# Editing a minibinder against a Thalassobaculum PAS domain protein

Our target is a PAS domain-containing protein from Thalassobaculum.

Target sequence: MTLGFGGSGEERWALAGPEWFDDLRRYWDDQRAGADLPDADELFLADLCEIMPSLLLAYLDPLRGSYRIEYAGAITRALLGGDLLGLYPEWAEPGTTLSWIGAGYAGAGRLIPPGIVQIRHGDLMATHLPYRNAMGKVGLILTALAQRPAPLADGRGATVLPFPGRRGRDKKG

Starting binder sequence: MERERLIRFLKLFLAVFPPEDREFLKGMDVEKVEELAERLIRIADEGDPDAFEAFLEELKEEWERERRR

The predicted pose of the binder on its target:
């Protein structure tokens, strides 16, 4: 069987996003250590410091039953167009880029079983990593957001965000 | 800016401290917590792991000094 494909790095990006999303998913998978979800209390953002500008954090607001953005990095603010703090993307006006983030929260936080949701919107890709709270629900969603780089020579158009390892998380002082 | 949000953000960087060592955070006045969290947000916008590590070490050293008093 011969598989048809476009044969370019741009086509692969459209299917999988940037390579560092794979590193982030591996980080999440290591944190859960075989459980269905990693524990939000074990998330250690200093391990992710180099990609913090590309992150969003949202916490479940139990009174409203929806995820509220509590942190938005500088790159995510630029890509989504403004101040995001305190917003509920699931309530954003349909058709907006923020409502697309809300669709990711609906998947990562509400589908059974919960799990990583990666979705594309034009030249944007988001990967949503759910974390469990003390009640066993998805209480926190960590999102990484990336934009497709402009075409350049091999490998040079991508945002280079090093994510090779952990920085001191497992060695408490 | 919401203090509860800033405190939650700060705690995500302080997970290296054992729970008993985190008690010093409960003793900080609110204005100090806001200052630390805002500093962390600015450091986070730079994406600089050395700046993160230096900030965490500064807090750890300050905590160790307070414990010994």
């Amino acid at each position: 069987m011969t598989l048809g494909f476009g044969g370019s790095g741009e086509e692969r990006w459209a299917l999988a996003g940037p390579e560092w999303f794979d590193d982030l998913r591996r980080y999440w998978d290591d944190q859960r250590a075989g459980a269905d979800l990693p524990d939000a209390d074990e998330l250690f953002l200093a391990d992710l410091c180099e990609i913090m500008p590309s992150l969003l954090l949202a916490y479940l607001d139990p009174l409203r039953g929806s995820y509220r953005i509590e942190y938005a990095g500088a790159i995510t603010r630029a890509l989504l167009g403004g101040d995001l703090l305190g917003l509920y993307p699931e309530w954003a006006e349909p058709g907006t880029t923020l409502s697309w983030i809300g669709a990711g929260y609906a998947g990562a936080g509400r589908l059974i079983p919960p799990g990583i949701v990666q979705i594309r919107h034009g030249d944007l890709m988001a990967t949503h990593l759910p974390y469990r709270n003390a009640m066993g629900k998805v209480g926190l969603i960590l999102t990484a957001l990336a934009q497709r780089p402009a075409p350049l020579a091999d490998g040079r158009g991508a945002t280079v965000l090093p994510f090779p390892g952990r920085r001191g998380r497992d060695k408490k002082g | 800016m919401e203090r509860e949000r800033l405190i939650r953000f700060l705690k995500l960087f302080l997970a290296v401290f054992p729970p008993e060592d985190r008690e010093f955070l409960k003793g900080m006045d609110v204005e100090k917590v806001e200052e630390l969290a805002e500093r962390l947000i600015r450091i986070a916008d730079e994406g600089d792991p050395d700046a993160f590590e230096a900030f965490l070490e500064e807090l750890k050293e300050e905590w160790e000094r307070e414990r010994r008093r």

Every structure and outcome we discuss is a computed prediction, unverified by experiment.

## Design 1: F17K and A44V

We begin with F17K and A44V, a pair classed as sharply reducing predicted affinity. The binder's loop residue Phe17 has no steady contact with the target, while its Ala44, in helix 3, lies against the target's Met52 and Tyr71. After the edits, the model cannot place the binder reliably. A branched valine may crowd that spot, or losing Phe17 may unsettle the fold. The starting sequence remains our working design.

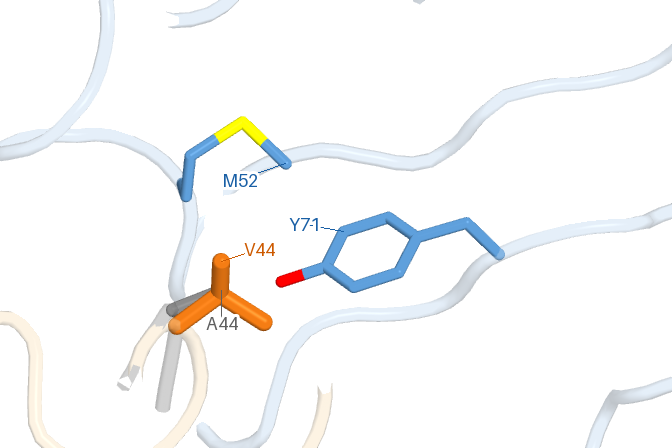
A44V beside the target's Met52 and Tyr71, with the old side chain gray, the new one orange and target residues blue. Dashes in these pictures mark polar contacts in a single prediction; only those that persist from model to model count as bonds in the text.

## Design 2: R5E and F52L

R5E with F52L is likely a wash. In helix 1, the binder's Arg5 rests against the target's Glu70. Glutamate stays there and forms a salt bridge to the target's Arg68, but also puts two negative charges side by side. In helix 4, leucine trades Phe52's contact with the target's Met52 for Ala46, keeping Cys49. Some packing elsewhere disappears. Gains and losses may cancel, and we keep neither edit.

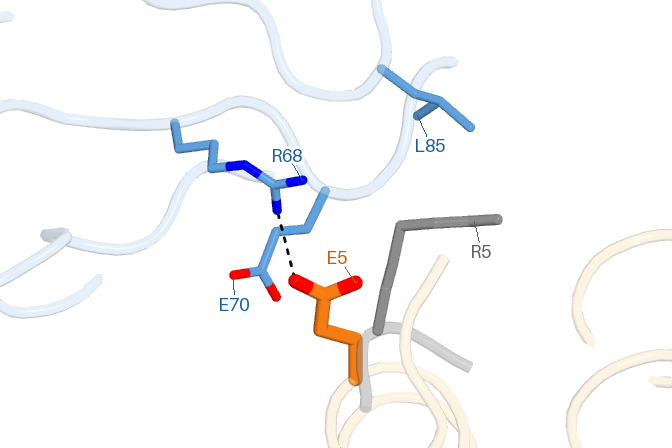
R5E with the target's Arg68, Glu70 and Leu85.

## Design 3: L12K and F52L

The outcome of L12K with F52L is a predicted gain in binding. The binder's Leu12, in helix 1, touches the target's Leu43 and Leu45 and makes a backbone-to-backbone hydrogen bond with Leu45. Lysine gives up Leu43, keeps both Leu45 interactions, and adds a hydrogen bond to the backbone of the target's Ala40. Its long carbon chain can still pack while its amine reaches a polar partner.

Leu52 again meets the target's Ala46 and Cys49. Since F52L also appeared in a neutral pair, lysine is the likelier contributor, though neither is tested alone. Both enter the working design.

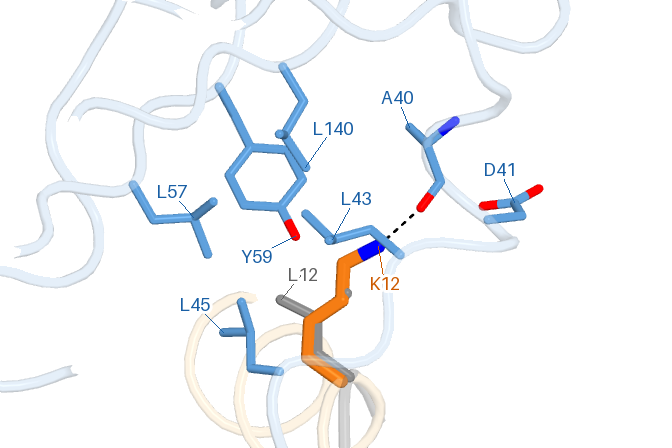
L12K among target residues including Ala40, Leu43 and Leu45.

## Design 4: F13D and R22A

F13D and R22A are classed together as strongly affinity-reducing in the model. The binder's Phe13, in helix 1, sits against the target's Leu45, Ala46 and Met52, whereas Arg22, in helix 2, only grazes the target's Phe44. The variant has no dependable bound position. Putting a short, charged aspartate on that hydrophobic patch seems the likelier problem, and we discard both edits.

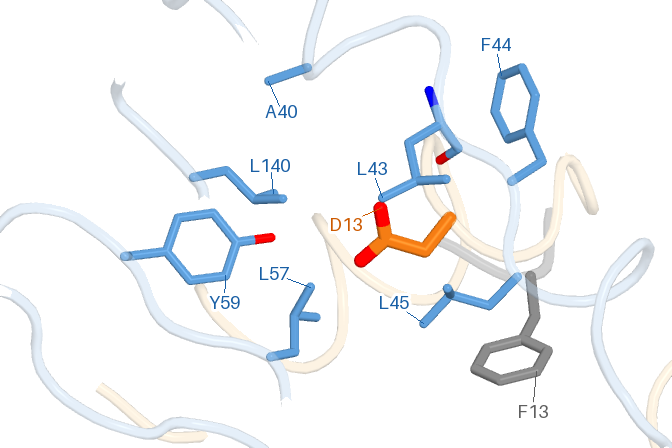
F13D laid onto the earlier design's pose, near target residues including Leu43, Phe44 and Leu45.

## Design 5: R8I and K12R

R8I with K12R is likely a major setback. The binder's Arg8, in helix 1, leans on the target's Tyr59 and forms a salt bridge with Glu70. Isoleucine keeps only the packing. Arg12 preserves the lysine's contacts and adds a hydrogen bond to Tyr59. That bond may not make up for the missing salt bridge, although arginine's bulkier tip could carry its own cost. The working design stands.

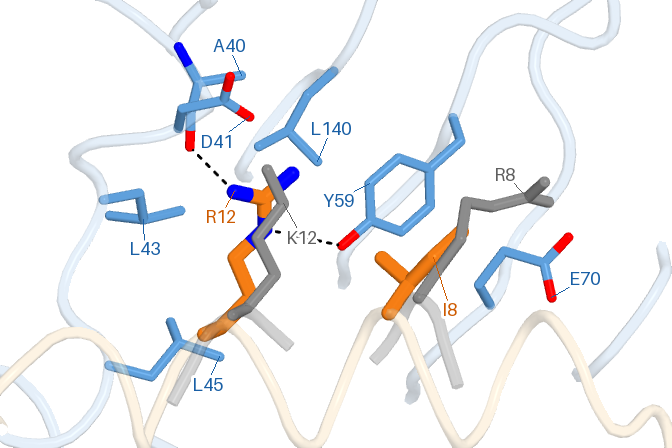
K12R and R8I, with target residues including Ala40, Leu45, Tyr59 and Glu70.

## Design 6: R5M and K12E

For R5M with K12E, the predicted outcome is a large loss of binding. Methionine removes the binder's charge beside the target's Arg68 and Glu70. Glutamate replaces the lysine that bonds to the target's Ala40 backbone, and a carboxylate cannot donate a hydrogen bond to a carbonyl. That mismatch is a plausible cause, but no reliable complex emerges for us to inspect. We keep neither.

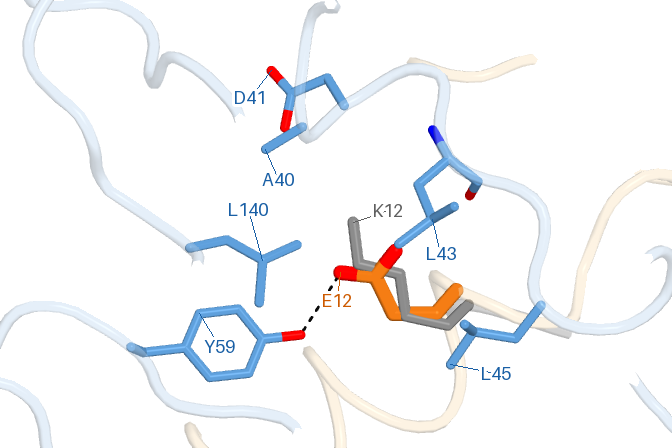
K12E near target residues including Ala40, Asp41 and Leu45.

## Design 7: R8M and A44E

We class R8M with A44E as severely lowering predicted affinity. Methionine cannot reproduce the salt bridge from the binder's Arg8 to the target's Glu70. Glutamate brings bulk and charge where the binder's Ala44 meets the target's Met52 and Tyr71. Either could explain why the model finds no convincing placement, and both are dropped.

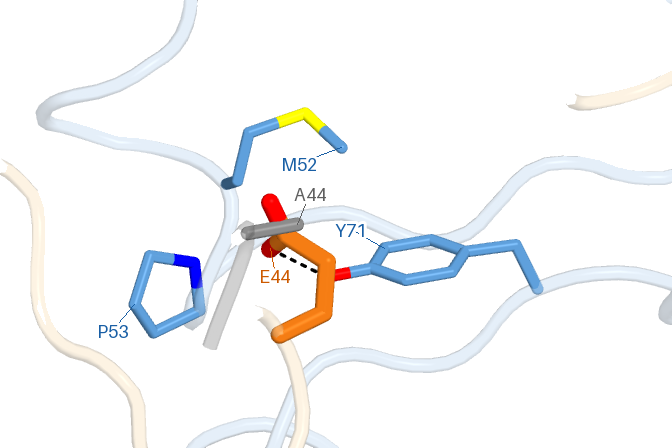
A44E beside the target's Met52, Pro53 and Tyr71.

## Design 8: R5K and R8L

R5K with R8L is probably a large step backward. Like the arginine it replaces, the binder's Lys5 lies against the target's Glu70 and near Arg68, and it adds a salt bridge to Glu70. Leu8, however, holds neither Tyr59 nor Glu70. Apparently a bridge from position 5 does not replace what Arg8 supplies. We leave the working design alone.

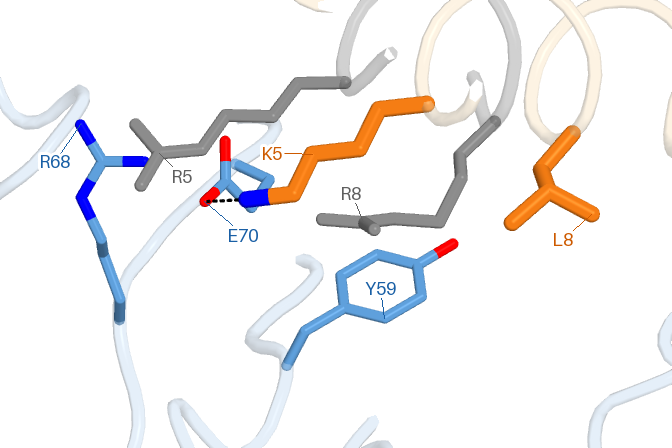
R5K and R8L facing the target's Tyr59, Arg68 and Glu70.

## Design 9: R8K and D45E

The computed outcome of R8K with D45E is a steep loss of binding. Both edits conserve charge, and the binder's Lys8 keeps arginine's contacts with the target's Tyr59 and Glu70. In helix 3, the binder's Asp45 touches the target's Ala74, hydrogen-bonds to its backbone and forms a salt bridge with Arg77. Glutamate retains only the bridge. One extra carbon may spoil a close fit, though we cannot clear the lysine. Neither edit stays.

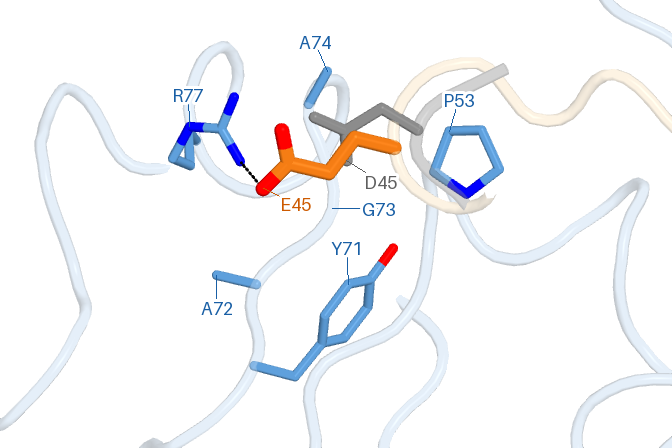
D45E with target residues including Gly73, Ala74 and Arg77.

## Design 10: A15G and A37W

A15G and A37W together are classed as affinity-enhancing by the prediction. The binder's loop residue Ala15 rests on the target's Phe44, which glycine merely brushes. In helix 3, Ala37 makes no steady contact, but tryptophan reaches the target's Leu85, and the binder's Ile41 now meets Tyr71. A broader hydrophobic interface could explain the gain, though glycine's flexibility may also help. We carry both forward.

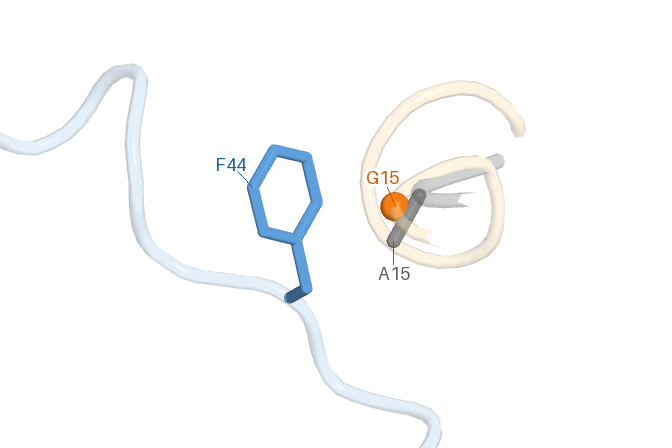
A15G next to the target's Phe44.

## Design 11: F9M and L52I

F9M with L52I is likely a serious setback. The binder's Phe9, in helix 1, contacts the target's Met52 and Tyr71. Methionine shifts to Leu57, Tyr59 and Glu70 instead. The binder's Ile52 keeps the target's Cys49 but loses Ala46. Elsewhere, Trp37 moves from the target's Leu85 to Tyr71, and Arg22 leaves Phe44. These side chains are still hydrophobic, so shape seems to matter. We retain Phe9 and Leu52.

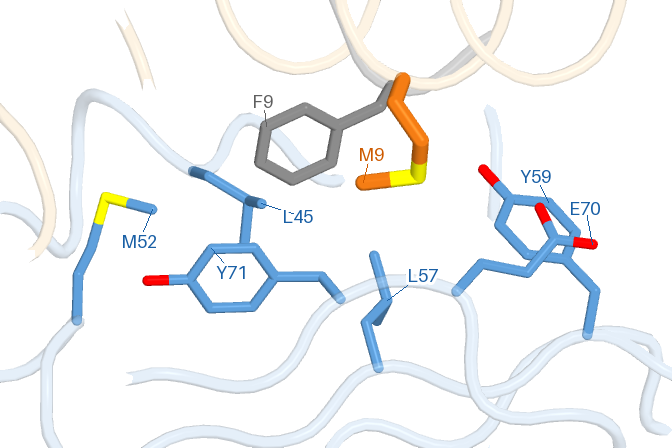
F9M among target residues including Met52, Leu57, Tyr59, Glu70 and Tyr71.

## Design 12: V16G and F17K

The outcome of V16G with F17K is a predicted loss of binding. Neither binder loop position steadily touches the target, before or after, although the binder's Arg22 loses its contact with the target's Phe44. Direct contacts explain little here. Perhaps these hydrophobic residues support the binder's own shape. Both edits are set aside.

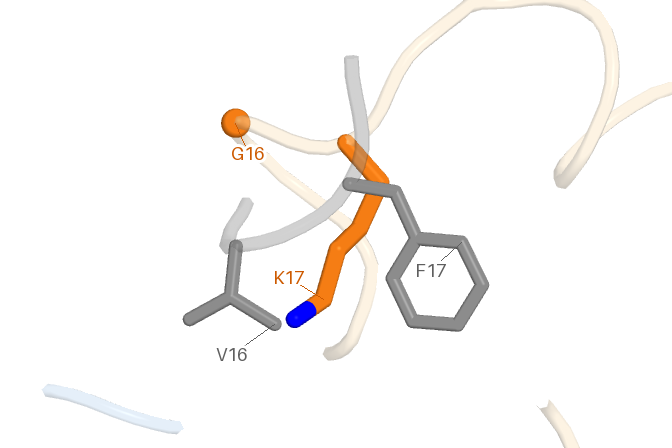
F17K and V16G, with no target residue close enough to draw.

## Design 13: R5E and D29S

R5E with D29S is classed as neutral for predicted affinity. In the working design, the binder's Arg5 now bridges to the target's Glu70 while pressing against the like-charged Arg68. Glutamate reverses this, bridging to Arg68 while lying against Glu70. Either charge gets one attraction and one repulsion, which may explain the tie. The binder's loop position 29 makes no steady target contact as either residue. We adopt neither edit.

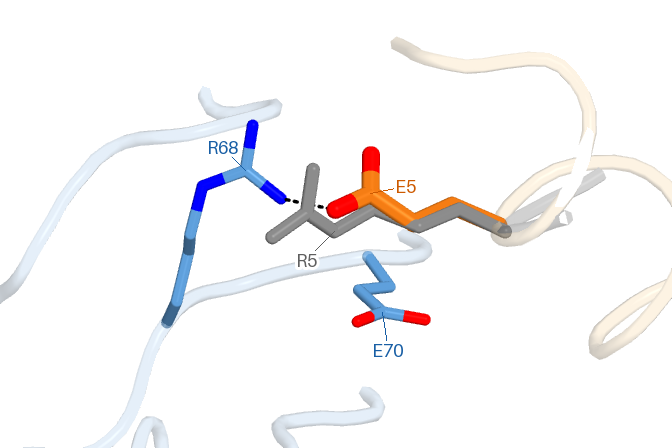
R5E beside the target's Arg68 and Glu70.

## Design 14: R5E and F17K

R5E with F17K is likely a setback. The binder's Glu5 makes the same exchange of salt bridges, Lys17 just skims the target's Glu42, and Arg22 again leaves the target's Phe44. Because R5E appears in two neutral pairs, suspicion falls on F17K, perhaps through an effect on the loop. The working design is unchanged.

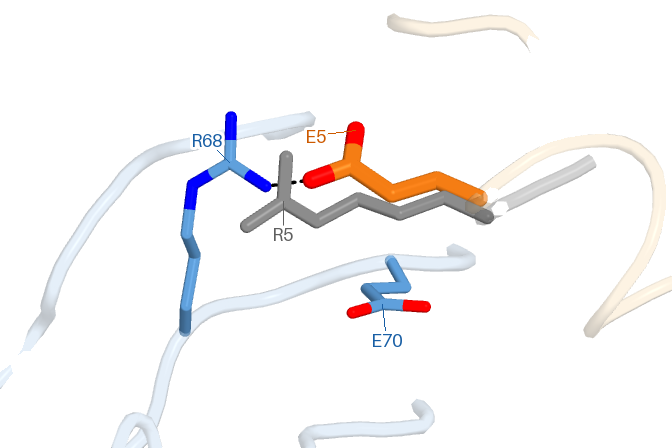
R5E shown with the target's Arg68 and Glu70.

## Design 15: F9L and L14F

The modelled outcome of F9L with L14F is a large loss of binding. At binder position 9, leucine keeps the target's Tyr71 but loses Met52. In the loop, the binder's Leu14 lightly touches the target's Phe44, while phenylalanine makes no steady contact, and Arg22 loses Phe44 too. Both replacements for Phe9 give up Met52, suggesting that the ring matters, though neither is tested alone. We discard the pair.

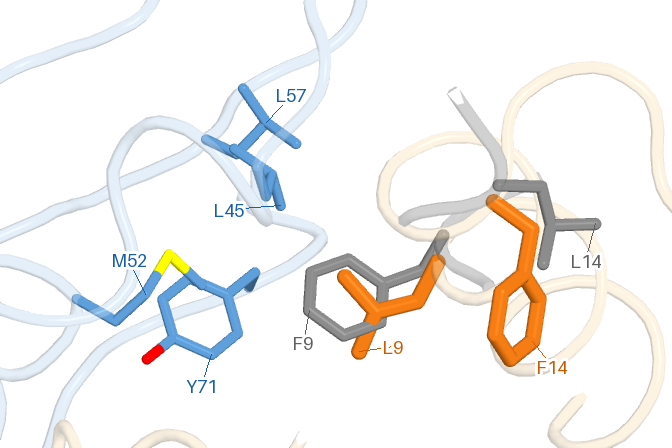
F9L with the target's Leu45, Met52, Leu57 and Tyr71.

## What the predictions favor

The best overall is design 10, carrying L12K, A15G, A37W and F52L. It is predicted to bind far better than the start, with a confidently modelled interface.

Final binder sequence: MERERLIRFLKKFLGVFPPEDREFLKGMDVEKVEELWERLIRIADEGDPDALEAFLEELKEEWERERRR

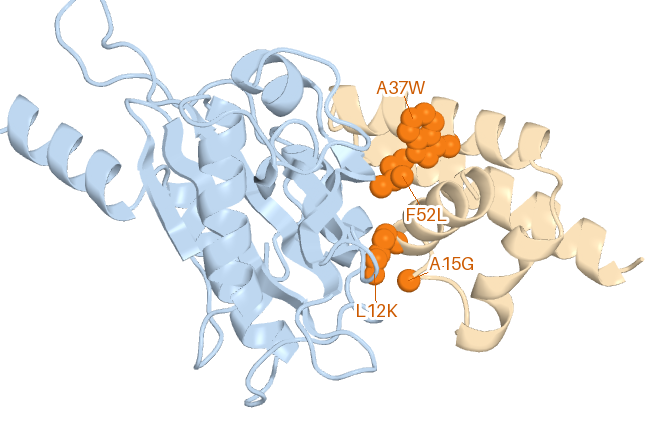
The whole final complex, with the target pale blue, the binder pale orange and side chains that differ from the start as orange spheres.

The predictions favor well-fitted hydrophobic side chains: binder Phe9 and little Ala44 against the target's Met52 and Tyr71, Phe13 against Leu45, Ala46 and Met52, and Leu52 against Ala46 and Cys49. The binder's Trp37 and Ile41 extend that surface to the target's Leu85 and Tyr71.

Around it, they favor polar groups with the right reach: binder Arg8 for the target's Tyr59 and Glu70, Lys12 for the Ala40 backbone and Leu45, and Asp45 for Ala74 and Arg77. Binder position 5 appears to tolerate either charge.

Because the edits come in pairs, the cautions are inferences. In the binder, the predictions argue against acids at 12 or 13, larger residues at 44, lysine at 17, and replacing Arg8, Phe9 or Asp45, even with something chemically similar.